Designing a nanobody against an Actinomadura transcriptional regulator

The target is a winged helix-turn-helix transcriptional regulator from Actinomadura, possibly a single domain of it.

Target sequence: MITTNRFSSSIWDDVEHAILRAAQRPSTCREIATVAGLTPDTVKTQIDVQARGGLIVQSVDGGVRYQLTVAGWKRLFALADTARPGQQAAA

Starting nanobody, numbered sequentially along the chain: QVQLVESGGGLVQAGGSLRLSCAASGFVFSVWRMEWYRQAPGKEREGLAEVNPSGHGTRYADSVKGRFTISRDNAKNTVYLQMNSLKPEDTAVYYCNVFILTRSDRIEPYWGQGTQVTVSA

A model of the two together, with the target as the first chain:
Amino acid sequence: MITTNRFSSSIWDDVEHAILRAAQRPSTCREIATVAGLTPDTVKTQIDVQARGGLIVQSVDGGVRYQLTVAGWKRLFALADTARPGQQAAA
Amino acid sequence: QVQLVESGGGLVQAGGSLRLSCAASGFVFSVWRMEWYRQAPGKEREGLAEVNPSGHGTRYADSVKGRFTISRDNAKNTVYLQMNSLKPEDTAVYYCNVFILTRSDRIEPYWGQGTQVTVSA
Repeated sequence: MITTNRFSSSIWDDVEHAILRAAQRPSTCREIATVAGLTPDTVKTQIDVQARGGLIVQSVDGGVRYQLTVAGWKRLFALADTARPGQQAAA
Repeated sequence: QVQLVESGGGLVQAGGSLRLSCAASGFVFSVWRMEWYRQAPGKEREGLAEVNPSGHGTRYADSVKGRFTISRDNAKNTVYLQMNSLKPEDTAVYYCNVFILTRSDRIEPYWGQGTQVTVSA
């Protein structure tokens, strides 16, 4: 039995993109979830992934807020330009 | 409730053009990539085109590349398919589609009702 999943792999790029876009300003997990249309639990899990990847950091002002690193900004622009990571032509 | 409503289908002569629209509601439109599919009678549903959330990244099936153009307007919650140089084999019901991560952490497809495109010789 053959299952087709040719579009499902792109959805996590869309989730990543939405979170990075929402974090352009220092934002709480709840604020990001509202803007992205995602649950807070999904956002928290994905923020942990993106932080391990060096894309997001916590702010040190009052409350737990998240903002993009330089790498996060670069990733955000790359997601806006292409459907898939690693398909970029060599510069 | 996720709703996708296609329009713009009709009868057109070979070599002609049509522009399809898909009005979207019930989800945060600008987050998710949008896609167009078609299905001719007795055939499997075929993916044609996709556009990323920003509108800048697009991808096409070989059968329509160079003839069809997908685009979106995030201010209007609408995705489009411009179809040029139409052939009789393009005759099908055309559907817009979105895959969304649901609250249950599952990726679920949503489809419109479809719009009929008929290309006469």

Every structure and binding effect described here is a computed prediction, and none has been measured.

With the starting nanobody as the baseline, what does the swap N52S in its CDR2 loop do?

Prediction: The swap is deleterious. Serine is shorter than asparagine and offers fewer hydrogen-bonding groups, but neither version docks convincingly, so no particular contact can be blamed.

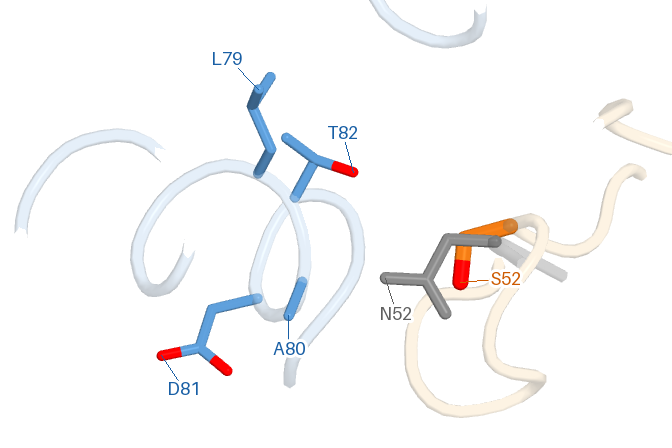
The binder's N52S swap near target L79, A80, D81 and T82, with the old side chain in gray, the new one in orange and target residues in blue. Throughout, dashed lines are the polar contacts of just the one model drawn; the text goes by what most predictions agree on, which may be fewer bonds.

How does V31I, which adds one carbon in the binder's CDR1, compare?

Prediction: This variant scores below the baseline. The binding mode is uncertain with either side chain, leaving no reliable contacts to explain the drop. Valine stays.

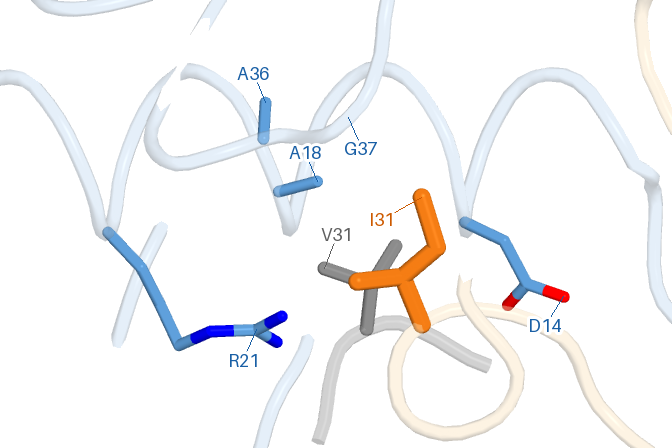
Binder V31I with target D14, A18, R21 and A36.

What happens when G47D puts a negative charge in the nanobody framework?

Prediction: A weaker binder is expected. Aspartate adds bulk and restricts the backbone more than glycine does, though without a dependable model of either complex the cause remains open.

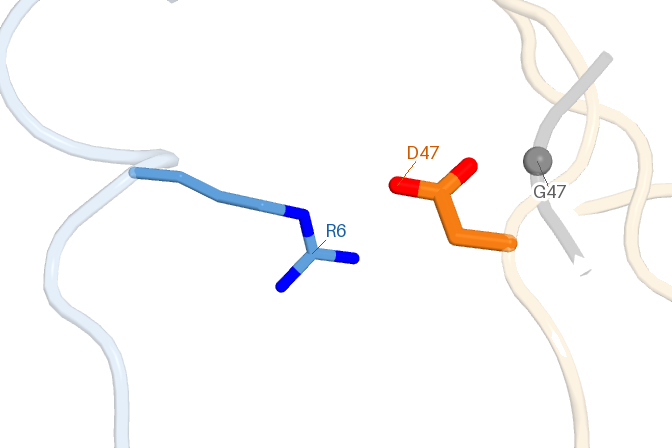
Binder G47D with target R6.

What about S54M, in the binder's CDR2?

Prediction: The result is a loss. A small hydroxyl-bearing side chain gives way to a long, nonpolar one, and the nanobody's placement stays too uncertain to show why that hurts.

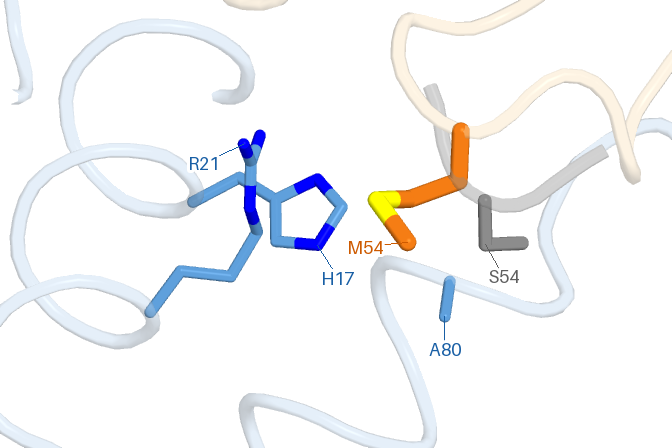
Binder S54M with target H17, R21 and A80.

How does the binder respond to a large aromatic ring in CDR1, through V31W?

Prediction: Tryptophan scores below valine. Like the baseline, the variant has no well-defined position on the target, so contacts cannot account for the result. The starting sequence remains the baseline.

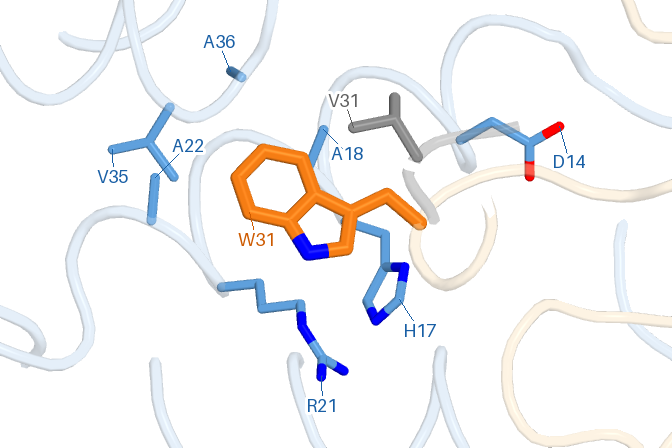
Binder V31W with target H17, A18, R21 and A36.

What does S30I do at the neighboring CDR1 position?

Prediction: The swap is beneficial. The nanobody now settles into a credible pose, with its I30 just brushing the target's R21. So light a contact hardly explains the gain. Isoleucine branches at its first side-chain carbon, which limits backbone freedom and may help shape the loop. S30I joins the baseline.

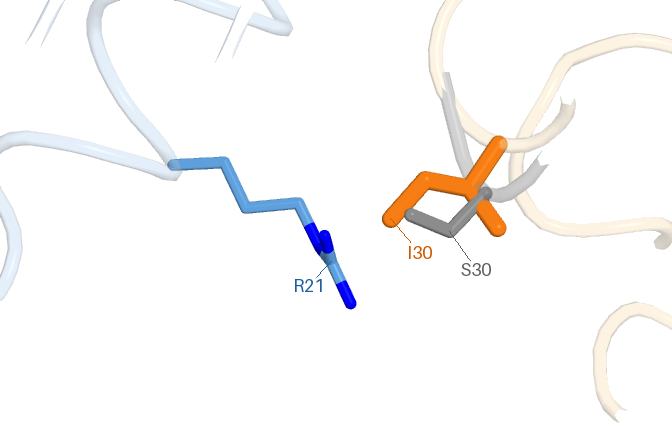
Binder S30I with target R21.

How does a positive charge in the framework, G47K, fare on this baseline?

Prediction: The variant is expected to bind more weakly. The binder's G47 lies at the edge of the target's F7, and with lysine there the docking becomes uncertain again. Both charges have now scored below glycine, suggesting that the trouble is added bulk, or charge of either sign.

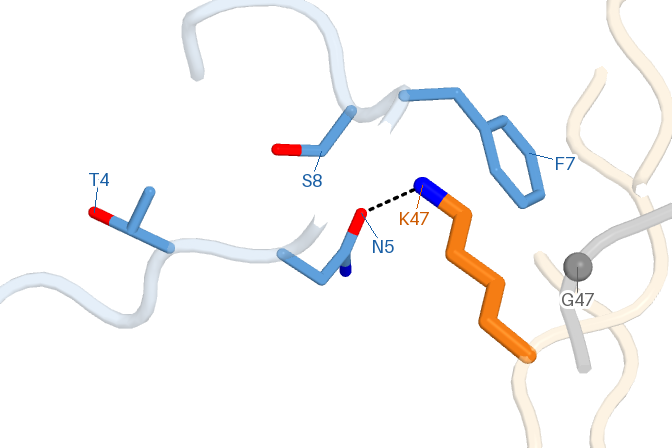
Binder G47K with target T4, N5, F7 and S8.

What follows from F99V, which replaces a ring in the binder's CDR3 with a small branched side chain?

Prediction: A stronger binder is expected. Phenylalanine only grazes the target's I11, whereas valine nestles against it. Elsewhere, the binder's I30 gains a backbone hydrogen bond to target R21, its R33 settles against target S9, and its D105 hydrogen-bonds to target T39. A hydrogen bond from binder E35 to the backbone of target S8 is lost. The spread of these changes suggests that removing the ring lets the two surfaces fit more closely. F99V is carried forward.

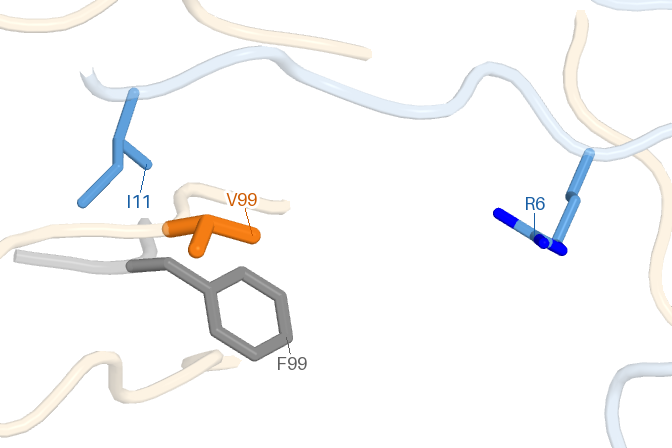
Binder F99V with target R6 and I11.

Further along CDR3, what is the effect of R103L?

Prediction: It brings a gain. Arginine skims the target's G37 and T39, while leucine rests against L38 in the same target loop. The benefit could come from pairing two nonpolar side chains, or from removing a long, positively charged one that has little to do there. This variant becomes the baseline.

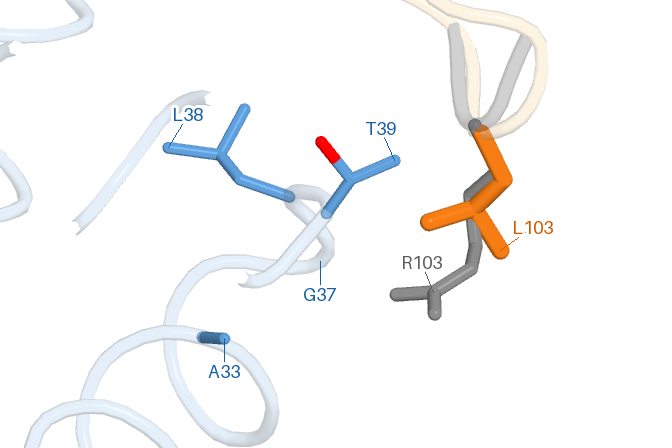
Binder R103L with target G37, L38 and T39.

What does the framework swap A49F do?

Prediction: It is deleterious. The binder's A49 lightly contacts target F7, but with phenylalanine the nanobody shifts and the new ring meets target A90. Binder Y37 and Y60 pick up contacts with target F7 and R6, respectively. In exchange, binder E50 loses its packing against F7, and binder R33 and N52 lose hydrogen bonds to the backbone of target A83 and T82. The new contacts apparently do not make up for the old ones, and alanine stays.

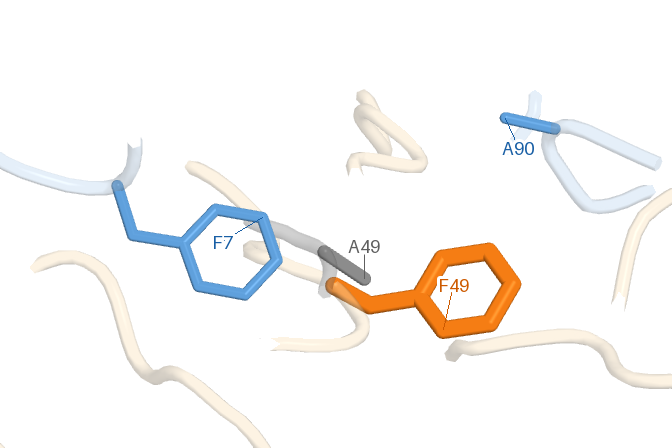
Binder A49F with target F7 and A90.

How does L103E, a negative charge in the binder's CDR3, compare with the baseline?

Prediction: The swap is neutral. Glutamate gives up the packing against target L38 and, like the original arginine, only skims G37 and T39. Since it scores about as well as leucine, the earlier gain probably owes more to removing arginine than to adding a nonpolar contact. The baseline keeps leucine.

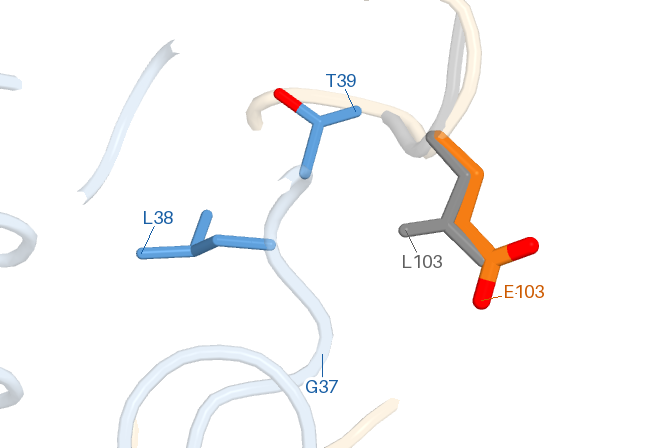
Binder L103E with target G37, L38 and T39.

What does V31I do now that the binder carries S30I, F99V and R103L?

Prediction: The variant scores far below the baseline. Isoleucine sits against the same helical target residues as valine, A18 and A36, and the losses appear elsewhere. Binder R33 and N52 give up their hydrogen bonds to the backbone of target A83 and T82, and binder R59 no longer rests against A83. Valine seems to fill the available space, so that one more carbon is enough to disturb other parts of the interface.

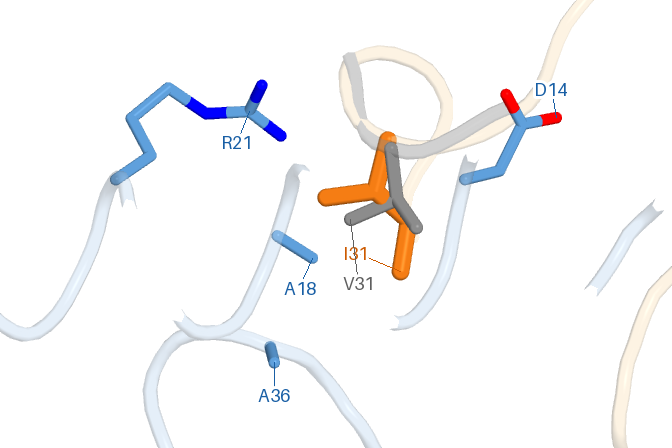
Binder V31I with target D14, A18, R21 and A36.

And what about a smaller, more polar ring in the framework, A49H?

Prediction: This is a loss. Histidine makes no lasting contact with the target, and the nanobody shifts. Binder E50 comes away from target F7, while binder R33 and N52 lose hydrogen bonds to the backbone of target A83 and L79. Two different rings have now displaced the pose, which points to size as the likely problem at position 49.

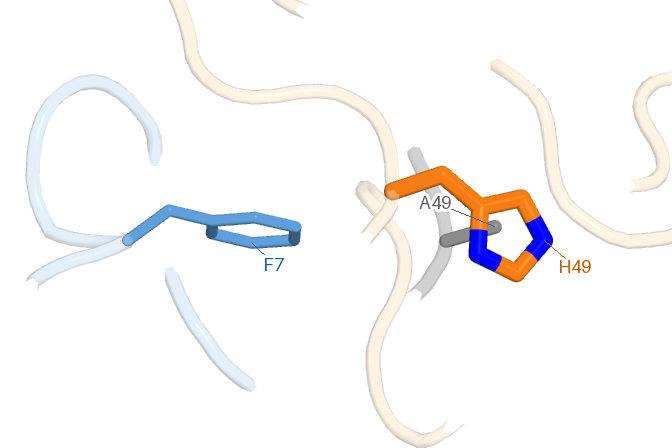
Binder A49H with target F7.

Back in the binder's CDR1, what does I30T do?

Prediction: The variant scores above the baseline. The hydrogen bond to target R21 survives, as it uses the binder's backbone. Binder E35 gains a hydrogen bond to the backbone of target S9, and binder P53 now lies against target H17. Threonine keeps the branching that serine lacks but is smaller and more polar than isoleucine, a combination that may suit a site beside a charged arginine. T30 enters the baseline.

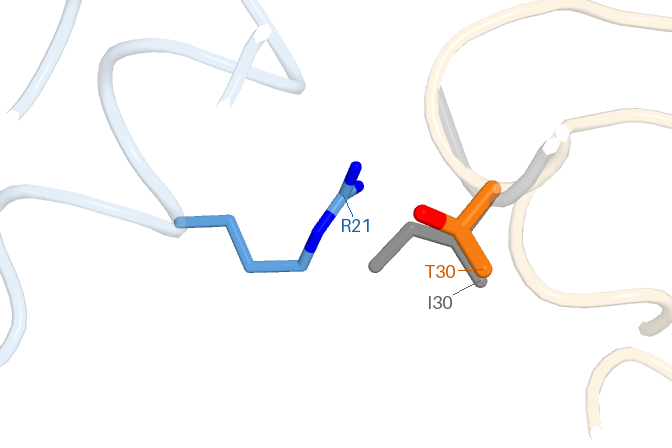
Binder I30T with target R21.

Does L101I, which only moves a branch point in CDR3, make a difference?

Prediction: It is deleterious. The binder's leucine reaches target I11, W12 and L38, whereas isoleucine reaches only the first two. Hydrogen bonds from binder R33 and E35 to the backbone of target A83 and S9 also disappear. A close approach between the positive charges of binder R33 and target R84 is relieved, but evidently that does not compensate. Leucine's shape appears better suited to spanning this nonpolar patch, and it is kept.

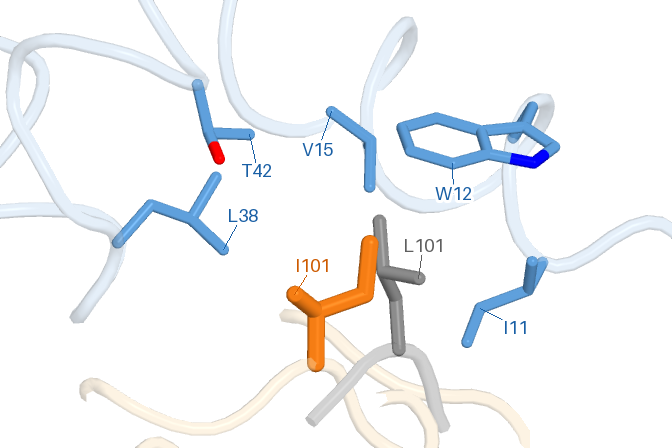
Binder L101I with target I11, W12, V15 and L38.

How does V31Y in the binder's CDR1 fare?

Prediction: A much weaker binder is expected. Valine fits against target A18 and A36, but with tyrosine the nanobody has no reliable pose at all. Every larger residue tried here has scored below valine, consistent with a tight space between the two alanines.

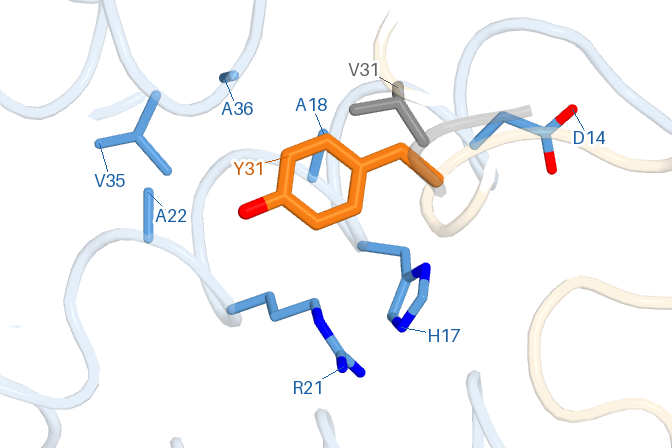
Binder V31Y with target H17, A18, R21 and A36.

What happens when L48D replaces a nonpolar framework residue with a charged one?

Prediction: The outcome is essentially unchanged. Leucine and aspartate both make only glancing contact with target F7, so the interface seems to depend little on this side chain. This says little about whether the nanobody itself would fold as well. The baseline keeps leucine.

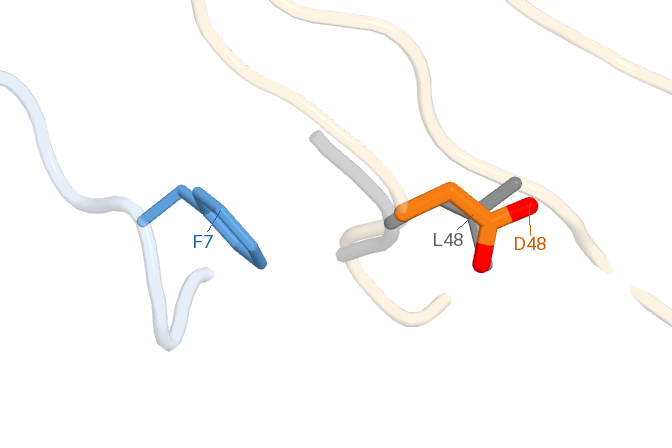
Binder L48D with target F7.

The best design overall carries S30T, F99V and R103L. It scores far above the starting nanobody and has a confidently predicted interface.

Final sequence: QVQLVESGGGLVQAGGSLRLSCAASGFVFTVWRMEWYRQAPGKEREGLAEVNPSGHGTRYADSVKGRFTISRDNAKNTVYLQMNSLKPEDTAVYYCNVVILTLSDRIEPYWGQGTQVTVSA

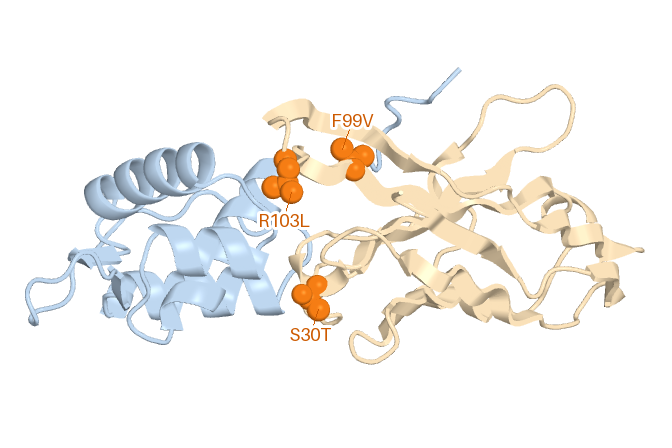
The whole final complex, with the target in pale blue, the binder in pale orange and side chains that differ from the start as orange spheres.

What does this target want from a binder? The predictions favor closely fitted nonpolar side chains over its helical surface and the adjoining L38. Binder W32 covers target I11, V15 and L38 along with D14, binder L101 spans I11, W12 and L38, and binder I107 adds to the cover on I11. At binder position 31, they favor a side chain as small as valine against target A18 and A36.

Polar contacts surround this patch in the model. Binder R33 forms a salt bridge with target D14, and binder E50 forms one with target R84. The target's backbone accepts or donates hydrogen bonds with binder N52 at L79, A80 and T82, with S54 at A80, with R33 at A83, and with E35 at S9. Binder D105 hydrogen-bonds to target T39 and T42, while binder E35, E50, R59 and A61 gather around target F7. Of these binder residues only N52 and S54 were swapped, both before a pose emerged, so their individual importance is inferred mainly from the structure.

Where the binder was improved, the predictions favor a small branched residue at 30, threonine above all, valine over phenylalanine at 99, and leucine or glutamate over arginine at 103. Position 48 tolerates aspartate. They disfavor enlarging V31, putting a ring at 49 or a charged side chain at 47, and changing L101 to isoleucine. Above all, they favor side chains sized to preserve the surrounding hydrogen bonds, since extra bulk at one site repeatedly costs contacts at another.